# Mutating an antibody Fv against elongation factor 1-beta

Target, from Haloarcula marismortui elongation factor 1-beta: MGKVAAKIKVMPESPEVDLDDLQERLEGVLPEGTKINGFEREDVAFGLVALTPTVIVPDDTGGTEAVEEAFANVDDVESVSIESTGRL

Starting Fv: VH: EVQLVQSGAEVKKPGSSVKVSCKASGGTSSIYAISWVRQAPGQGLEWMGGIINYYGQANYAQKFQGRVTITADESTSTAYMELSSLRSEDTAVYYCARLPLTDSDDDDNPISWGQGTLVTVSS VL: NFMLTQPHSVSESPGKTVTISCTRSSGSIGNNFVYWYQQRPGSAPTTVIYRNDKRQSGVPDRFSGSIDSSSNSASLTISGLKTEDEADYYCQSDDASQKLGVFGGGTKLTVL

Folding the sequences together gives this model.
């Protein structure tokens, strides 16, 4: 019924990863029924930039987990973590 | 709380090398940066170099390029800084500092400093 | 590379407010996080402010950090100044393009 907005922090494997390309690849692996509502970028250390999409998912137990798994399997991704969630 | 414990003080001769260790305990973040910072007597803090734990290529200040090697051993949660071709002006306290990069709980994963390691270079 | 410039020293009376500036020489101060460290004589540094304006756990709320884009600077503000605040204070940020850390020269705070 409802939807959840989740900020999912994606850490690239290196500072050399092309963030525009990574952003497109993350968009390309979204599970059905989910969408991205923007990206944030954060310089975290030594040229490493975290990429944090806001993802809209269905309000059920599998929504964010499926997105997390999809993102984790993208090349050049070192880690995926939930930063925050909010009900819509 | 993360605690950083560094190896003990060393007295070195000019031209030799020193390797300082920095062992972390506690903390919940698996993604972090380690910086090495030194302070000569009566001077300010000087950044020497740093490493992101999962990306094994360290970064070095130009002043130390070619003389410093920074590494991290994830299995022991220990970072190392080796400074070669020591000179008297390398006499300083050497600090490690740990910056977590992915953490939503600031109380469990603060930025931590080691206690410092005095390296004295004398003939 | 850019530099971070701090005043060499500042002084103020107990109970008053002091502001320590940290001015970035090139590129925007807002491009990279600013950190503030306190170092008492004979001790290792400790972290006061991280990520521009967040206090590290255990730091009194009279310490605050801010960014001012118009002057291209960060500031550490200490209100209700206490004698135990007497220390050296350093700002730090990253030069993301060179993948280097950058420290300010440090500011000695004297509480008169």
């Amino acid at each position: 019924m409802g939807k959840v907005a989740a900020k999912i922090k994606v850490m690239p494997e290196s500072p050399e990863v092309d963030l525009d390309d990574l952003q497109e690849r993350l968009e390309g692996v979204l599970p059905e029924g989910t969408k991205i509502n923007g990206f944030e970028r954060e310089d975290v250390a030594f040229g490493l930039v975290a990429l944090t999409p806001t993802v809209i998912v269905p309000d059920d137990t599998g929504g964010t987990e499926a997105v997390e798994e999809a993102f984790a399997n993208v090349d050049d991704v070192e880690s995926v973590s939930i930063e925050s969630t909010g009900r819509l | 709380e993360v605690q950083l414990v560094q190896s003990g003080a060393e007295v070195k001769k000019p031209g030799s090398s020193v390797k300082v260790s920095c062992k972390a305990s506690g903390g919940t973040s698996s993604i972090y940066a380690i910086s090495w910072v030194r302070q000569a007597p009566g001077q300010g803090l000087e950044w020497m170099g740093g490493i992101i734990n999962y990306y094994g290529q360290a970064n070095y200040a130009q002043k130390f390029q070619g003389r410093v090697t920074i590494t991290a051993d994830e299995s022991t949660s220990t970072a190392y800084m080796e400074l070669s071709s020591l000179r008297s002006e390398d006499t300083a306290v050497y600090y490690c500092a740990r910056l977590p990069l992915t953490d939503s709980d600031d109380d469990d994963n603060p930025i931590s400093w080691g206690q410092g390691t005095l390296v004295t270079v004398s003939s | 590379n850019f530099m971070l410039t701090q005043p060499h020293s500042v002084s103020e009376s107990p109970g008053k407010t002091v502001t320590i500036s940290c001015t970035r020489s090139s590129g925007s101060i807002g491009n990279n996080f600013v950190y503030w460290y306190q170092q008492r004589p004979g001790s290792a540094p400790t972290t006061v402010i991280y990520r521009n304006d967040k206090r590290q756990s255990g730091v009194p709320d009279r310490f605050s950090g801010s960014i001012d884009s118009s002057s291209n600077s960060a500031s550490l503000t200490i209100s209700g100044l206490k004698t135990e605040d007497e220390a050296d204070y350093y700002c730090q940020s990253d030069d993301a393009s060179q993948k280097l850390g950058v420290f300010g020269g440090g500011t000695k705070l004297t509480v008169l």

The site combines hydrophobic side chains (Met11, Val44, Phe46, Leu48) with Lys9 and many acids (Glu13, Glu16, Glu42, Asp43, Glu78, Glu83), spread over strands and loops. Binder residues carry H: or L: for the heavy or light chain, while target residues have no prefix. Numbering is sequential within each chain.

All structures and binding effects here come from computation, not experiment. Each step mutates the parent, meaning the best design so far.

## Step 1: H:I31G/L:K99M/L:L100A

In CDR-L3, L:Lys99 forms a salt bridge with Glu16 and leans on Phe46, which L:Leu100 grazes. H:Ile31 skims Met11, Glu78 and Ser79. The variant's predicted grip loosens. Methionine keeps the Phe46 contact but loses the salt bridge, and both shortened residues disengage. Any of these losses could matter.

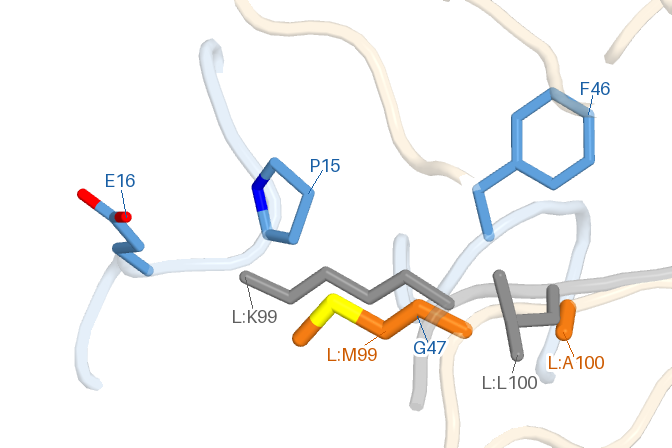
L:K99M/L:L100A near Glu16 and Phe46, with old side chains gray, new ones orange and target residues blue. These views use one predicted model apiece and draw its polar contacts as dashes; the text follows the consensus of the predictions, so the two can differ.

## Step 2: H:Y54F/H:T102I/L:F33Y

H:Tyr54 in CDR-H2 hydrogen-bonds to the Pro12 backbone and contacts Glu13 and Glu78. H:Thr102 brushes Lys9 and Met11, and L:Phe33 rests against Glu42. Together, these mutations improve predicted binding, giving a new parent.

H:Phe54 trades its hydrogen bond for contact with Met11 and Leu48, L:Tyr33 adds a hydrogen bond to Glu42, and H:Ile102 stays peripheral. Both aromatics plausibly suit their surroundings better, though neither mutation is isolated.

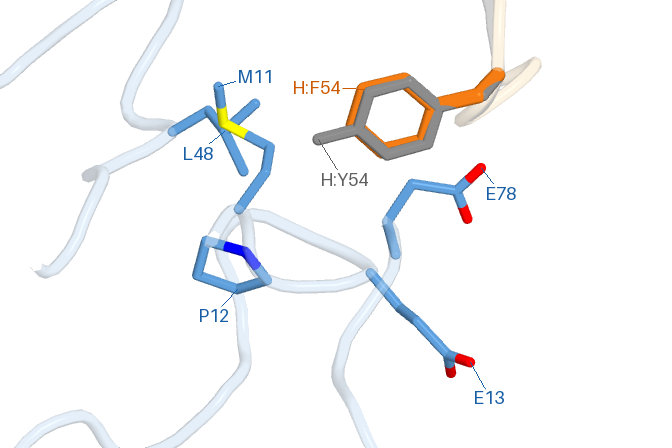
H:Y54F among Met11, Pro12, Glu13, Leu48 and Glu78.

## Step 3: H:Y55I/H:N109D/L:K99R

H:Tyr55 lies against Ser14 and Pro15, H:Asn109 makes no lasting contact, and L:Lys99 holds Glu16 and Phe46. Predicted affinity is essentially unaltered, so the parent stays. H:Ile55 shifts to Leu48, while L:Arg99 keeps lysine's partners and adds Pro15, perhaps an even exchange.

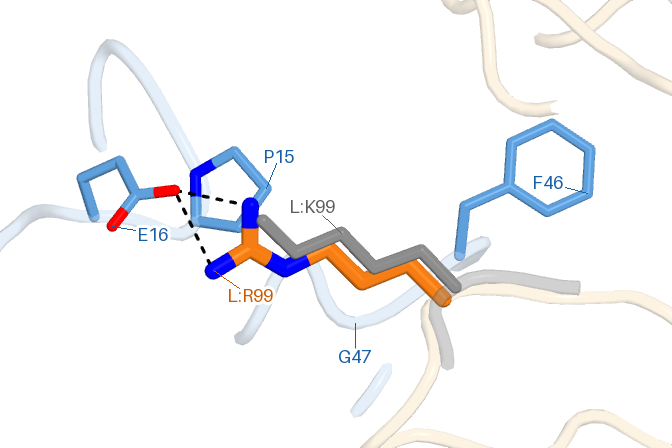
L:K99R beside Pro15, Glu16 and Phe46.

## Step 4: L:K99R

Here only the lysine contacting Glu16 and Phe46 changes. Set against the parent, the variant is modelled as an equivalent binder and is not kept. Arginine preserves both contacts, so either long, positive side chain seems to serve.

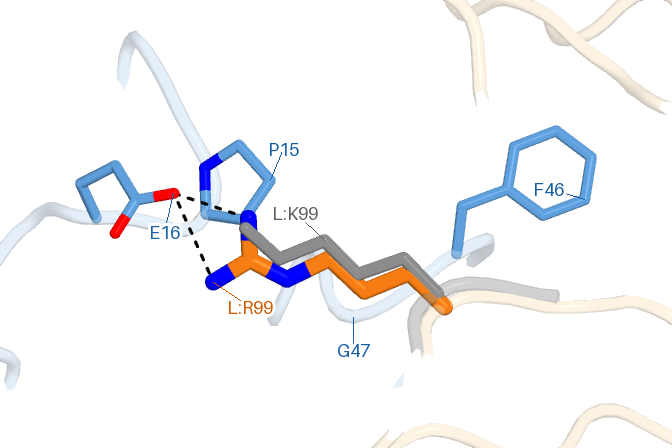
L:K99R with Glu16 and Phe46.

## Step 5: H:G50I/H:I52F/H:L101Y

H:Gly50 grazes Phe46, and H:Ile52 nestles against Ala45, Phe46 and Leu48. In CDR-H3, H:Leu101 contacts Val44 and makes a backbone hydrogen bond to Lys9. Following these mutations, the Fv is predicted to bind far more weakly. No reliable bound arrangement emerges, possibly because the added bulk overfills a snug region.

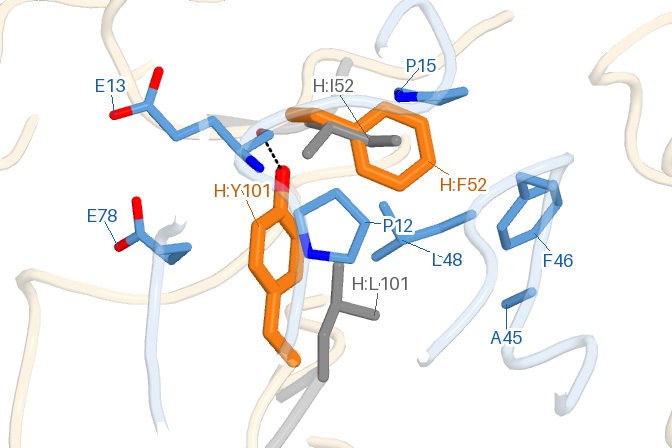
H:L101Y/H:I52F near Pro15, Phe46 and Leu48, with the parent overlaid on the new pose.

## Step 6: H:I34L/L:A96S/L:K99R

H:Ile34 just reaches Phe46, L:Ala96 just reaches Gly47, and L:Lys99 engages Glu16 and Phe46. The variant is expected to associate about as readily as the parent, which stays. L:Ser96 hydrogen-bonds to Asp43 and H:Asp103 pairs with Lys9, but H:Ile52 loses Ala45, so gains and losses may cancel.

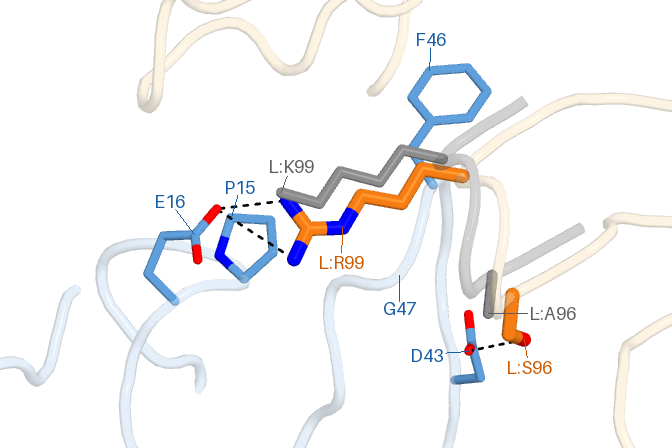
L:K99R/L:A96S with Glu16, Asp43 and Phe46.

## Step 7: L:A96S

The CDR-L3 alanine skimming Gly47 now changes alone. The modelled grip neither tightens nor loosens, and the parent stays. Again the Asp43 hydrogen bond appears and H:Ile52 loses Ala45. A new hydrogen bond may do little more than replace one to water.

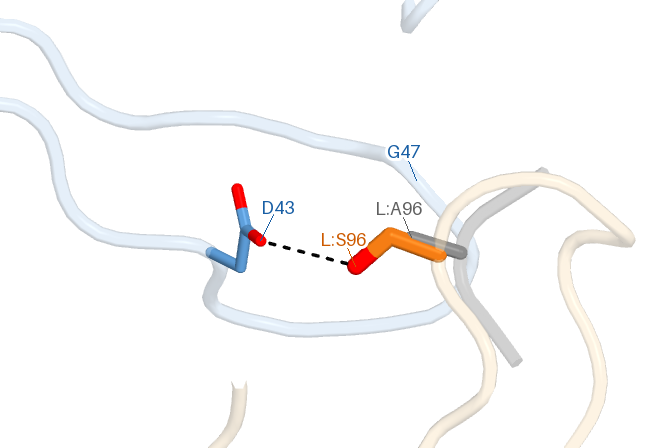
L:A96S beside Asp43 and Gly47.

## Step 8: H:I51L/H:F54S/H:I102S

H:Phe54 sits among Met11, Glu13, Leu48 and Glu78. H:Ile51 brushes Phe46, and H:Ile102 skims Lys9, Met11, Ser79 and Ser81. This combination is a large setback for predicted binding. Both serines make only glancing contact, and H:Leu101 loses its bond to Lys9. Removing the ring is a likely contributor, though it is not the only change.

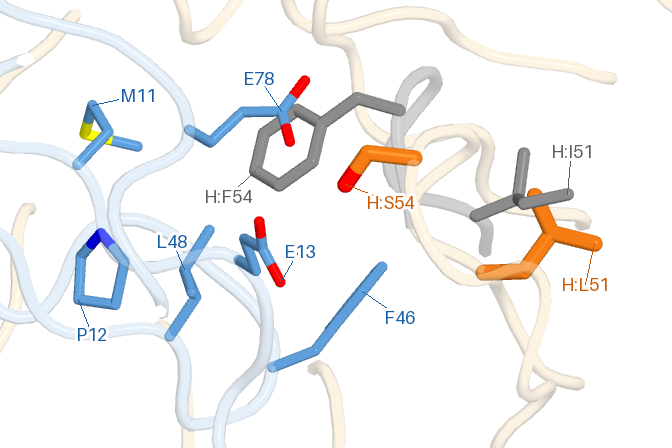
H:F54S/H:I51L with Met11, Phe46, Leu48 and Glu78.

## Step 9: L:Y33N

L:Tyr33 in CDR-L1 rests against Glu42 and hydrogen-bonds to it. Computed affinity is about the same, and tyrosine stays. Asparagine reproduces both interactions, suggesting that a hydrogen-bond donor can manage here without a ring.

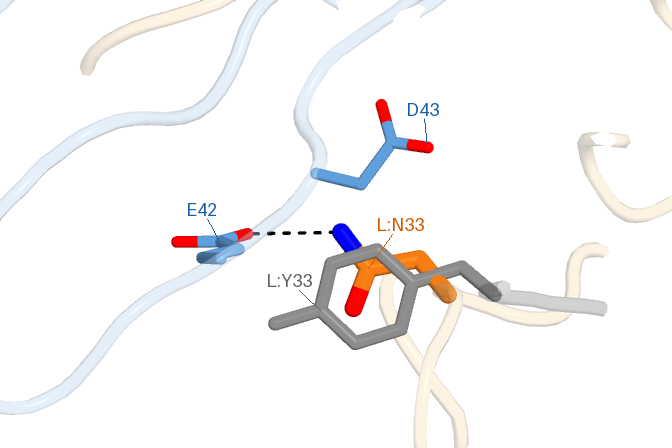
L:Y33N beside Glu42 and Asp43.

## Step 10: H:F54R

This mutation replaces the ring touching Met11, Glu13, Leu48 and Glu78. Against the parent, the variant is a weaker binder in the model. Arginine forms a salt bridge with Glu78 but gives up the other contacts, and H:Leu101 loses its Lys9 bond. Covering the hydrophobic patch appears to be worth more than pairing with the acid beside it.

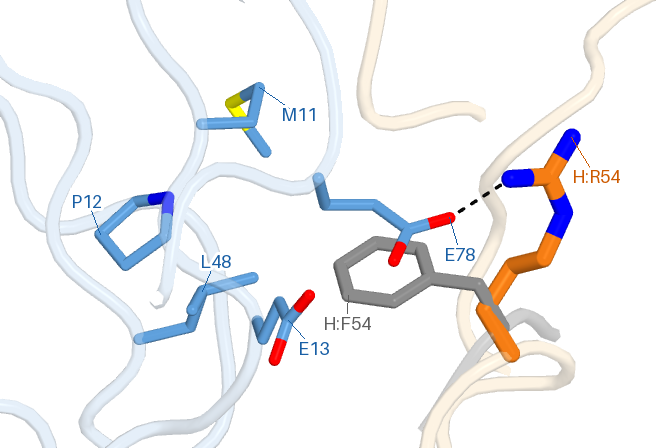
H:F54R among Met11, Leu48 and Glu78.

## Step 11: H:A33Y/H:I52Y/H:D103K

H:Ala33 touches Phe46, H:Ile52 contacts Ala45, Phe46 and Leu48, and H:Asp103 lies near the similarly charged Glu83. With these mutations, predicted binding is weaker. H:Tyr52 hydrogen-bonds to the backbone of Ala45, Phe46 and Leu48, but H:Phe54 loses Met11 and Leu48, and H:Leu101 loses Val44. The larger rings may push their neighbours off the target.

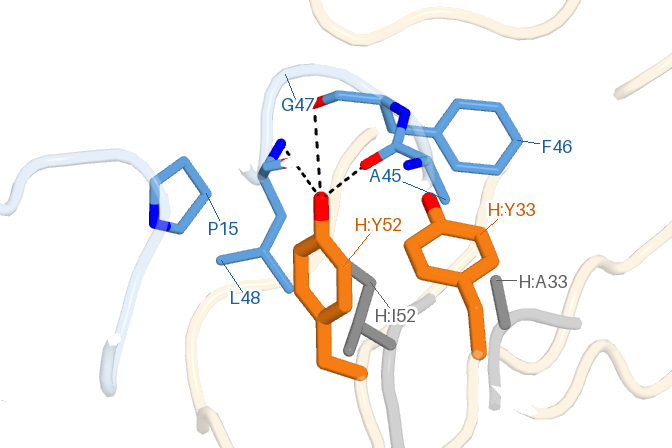
H:I52Y/H:A33Y around Ala45, Phe46 and Leu48.

## Step 12: H:I51M/H:I102Y/L:N31H

The old contacts are all faint: H:Ile51 with Phe46, L:Asn31 with Asp43, and H:Ile102 with Lys9, Met11, Ser79 and Ser81. The variant is predicted to associate far less readily. H:Tyr102 and L:His31 make firmer contact, hydrogen-bonding to Ser79 and Asp43 respectively, yet H:Ala33 leaves Phe46 and H:Leu101 leaves Val44. Gains at the edge may come at the centre's expense.

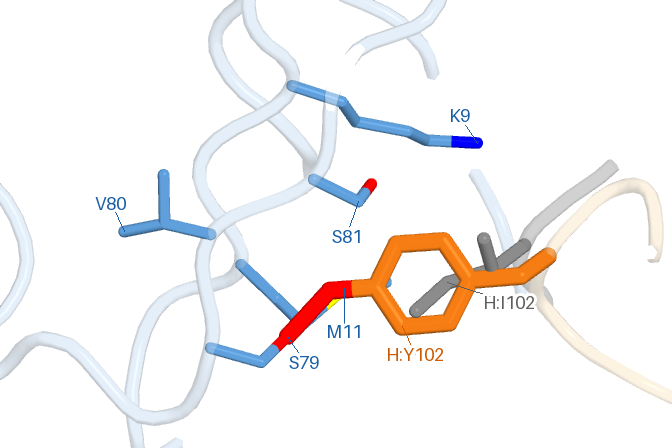
H:I102Y with Lys9, Met11, Ser79 and Ser81.

## Step 13: H:I31N/H:Y55I/L:K99R

H:Ile31 in CDR-H1 grazes Met11, Glu78 and Ser79, H:Tyr55 covers Ser14 and Pro15, and L:Lys99 holds Glu16 and Phe46. The predicted grip tightens, and this variant becomes the parent.

H:Asn31 hydrogen-bonds to Ser79, H:Ile55 adds Leu48, and L:Arg99 adds Pro15. The latter two mutations were part of a neutral set in step 3, which points toward the asparagine, although it is never tested alone.

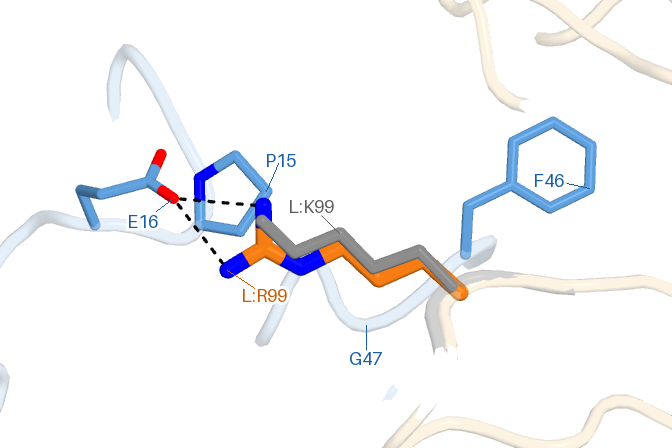
L:K99R alongside Pro15, Glu16 and Phe46.

## Step 14: H:L101W/H:S104F/L:Y35L

H:Leu101 engages Lys9 and Val44, while H:Ser104 brushes Ile82 and L:Tyr35 brushes Val44. Introducing this set is a major setback for computed binding. The Fv cannot be placed with any certainty. As in step 5, a large aromatic at H:101 may not fit, though its companions could also be responsible.

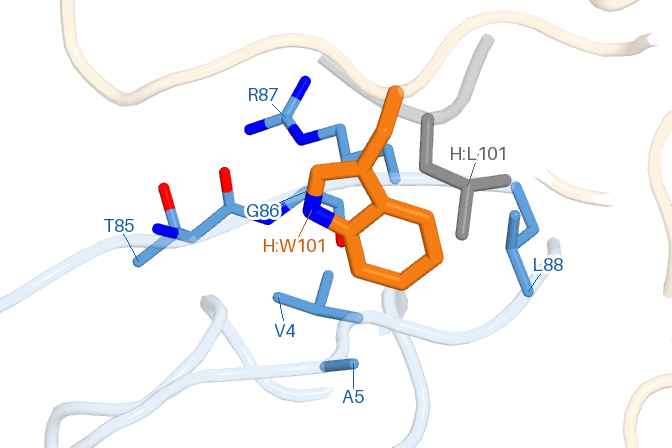
H:L101W near Val4, Arg87 and Leu88, with the parent overlaid on the new pose.

## Step 15: H:N31L/H:I55M/L:A96S

H:Asn31 bonds to Ser79, H:Ile55 spans Ser14, Pro15 and Leu48, and L:Ala96 skims Asp43 and Gly47. Predicted affinity is compromised. H:Leu31 reaches Met11 but loses the Ser79 bond, and H:Met55 misses Leu48. L:Ser96 gains a hydrogen bond to Asp43 as L:Asn32 loses one. Undoing contacts gained in step 13 probably contributes.

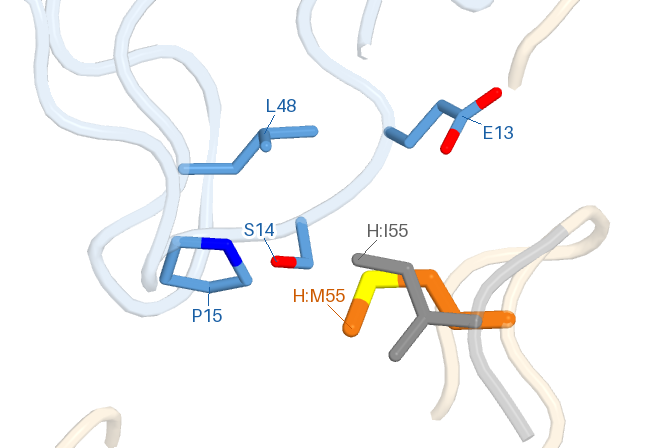
H:I55M with Ser14, Pro15 and Leu48.

## Step 16: H:L101I

The leucine that contacts Val44 and makes a backbone bond to Lys9 becomes its isomer. Compared with the parent, this is a far weaker predicted binder. Isoleucine touches Val44 and Met11, but the Lys9 bond disappears, H:Asn31 loses its Ser79 bond and H:Phe54 loses Met11. Branching next to the backbone may reshape CDR-H3 and shift the neighbouring loops.

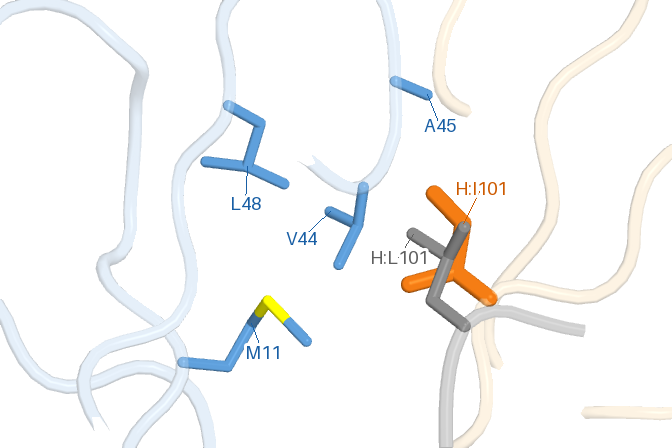
H:L101I among Met11, Val44, Ala45 and Leu48.

## Step 17: H:D103K

In this parent, H:Asp103 of CDR-H3 forms a salt bridge with Lys9 but sits close to Glu42 and Glu83. After the charge reversal, the Fv is predicted to bind more strongly and becomes the parent. Lysine only grazes Glu83, so relief of repulsion is the likely benefit. The same mutation belonged to the losing set in step 11, a reminder that combinations can hide a useful change.

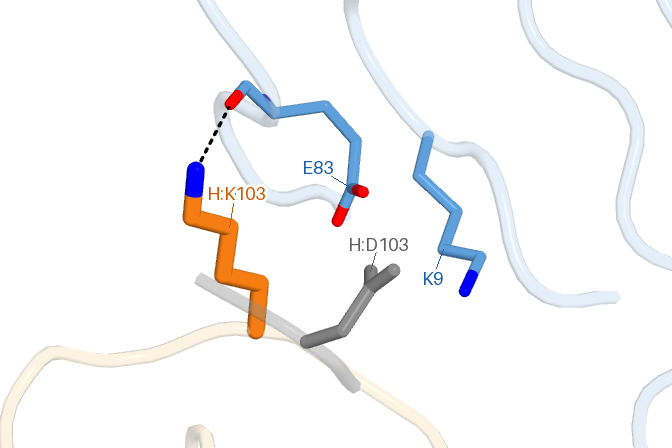
H:D103K with Lys9 and Glu83.

## Step 18: H:S30K/H:K103P/L:D94E

H:Ser30 has no stable partner, H:Lys103 brushes Glu83, and L:Asp94 hydrogen-bonds to the Phe46 backbone near Asp43. The variant is expected to associate about as readily as the parent and is not kept. L:Glu94 retains the bond and adds contact with Ala45 and Phe46, while L:Asn32 loses its Asp43 bond. Tolerance of proline at H:103 fits the idea that removing the acid is what counts.

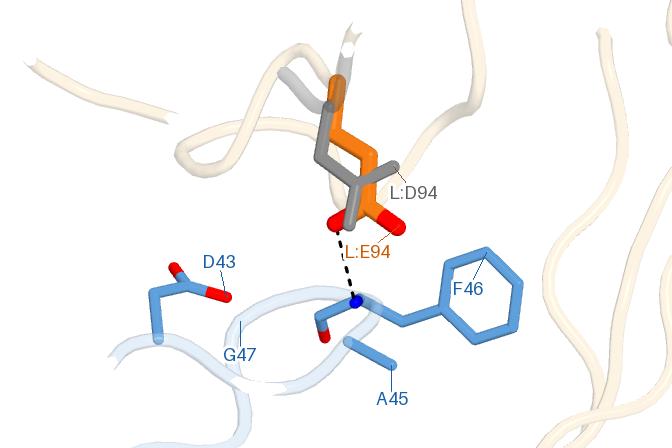
L:D94E beside Asp43, Ala45 and Phe46.

## Step 19: H:I102Q/L:N31H/L:R99V

L:Arg99 pairs with Glu16 and lies against Pro15 and Phe46. H:Ile102 skims Lys9, Met11, Ser79 and Ser81, and L:Asn31 grazes Asp43. The modelled grip loosens sharply. L:Val99 and L:His31 make no lasting contact, and the hydrogen bonds from L:Tyr33 to Glu42 and L:Asp94 to Phe46 vanish. As in step 1, losing the positive charge at L:99 is a plausible but unisolated cause.

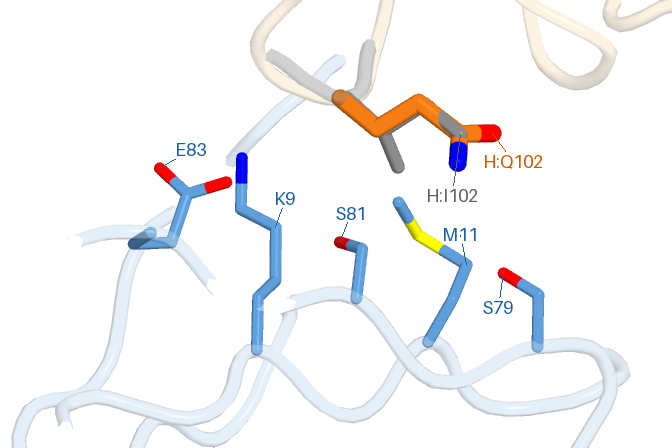
H:I102Q with Lys9, Ser79, Ser81 and Glu83.

## The resulting design and what the target wants

The best design comes from step 17. It carries H:I31N/H:Y54F/H:Y55I/H:T102I/H:D103K/L:F33Y/L:K99R and is predicted to bind far better than the start, through a confidently modelled interface.

Final Fv: VH: EVQLVQSGAEVKKPGSSVKVSCKASGGTSSNYAISWVRQAPGQGLEWMGGIINFIGQANYAQKFQGRVTITADESTSTAYMELSSLRSEDTAVYYCARLPLIKSDDDDNPISWGQGTLVTVSS VL: NFMLTQPHSVSESPGKTVTISCTRSSGSIGNNYVYWYQQRPGSAPTTVIYRNDKRQSGVPDRFSGSIDSSSNSASLTISGLKTEDEADYYCQSDDASQRLGVFGGGTKLTVL

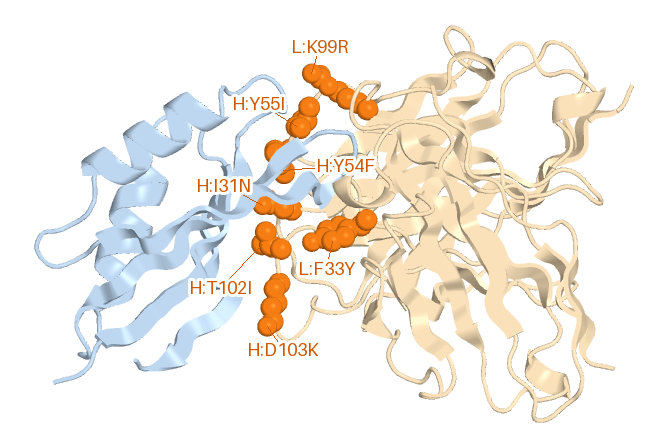
The final complex, with the target pale blue, the binder pale orange and mutated side chains as orange spheres.

The predictions favor a close hydrophobic fit around Phe46 and Leu48. H:Ala33, H:Trp47 and H:Ile52 meet Phe46, phenylalanine at H:54 covers Met11 and Leu48, and isoleucine at H:55 links Pro15 and Leu48. At H:101 they favor leucine specifically, with its Val44 contact and backbone bond to Lys9.

Around that core, they favor a long positive side chain at L:99 for Glu16, hydrogen-bonding residues at H:31 and L:33 for Ser79 and Glu42, and no acid at H:103. Either aspartate or glutamate at L:94 keeps the bond to the Phe46 backbone.

They disfavor variants with extra bulk at H:52, H:101 or H:102, or with serine or arginine at H:54. A new hydrogen bond or salt bridge is not expected to help if the core loses its fit to make room for it.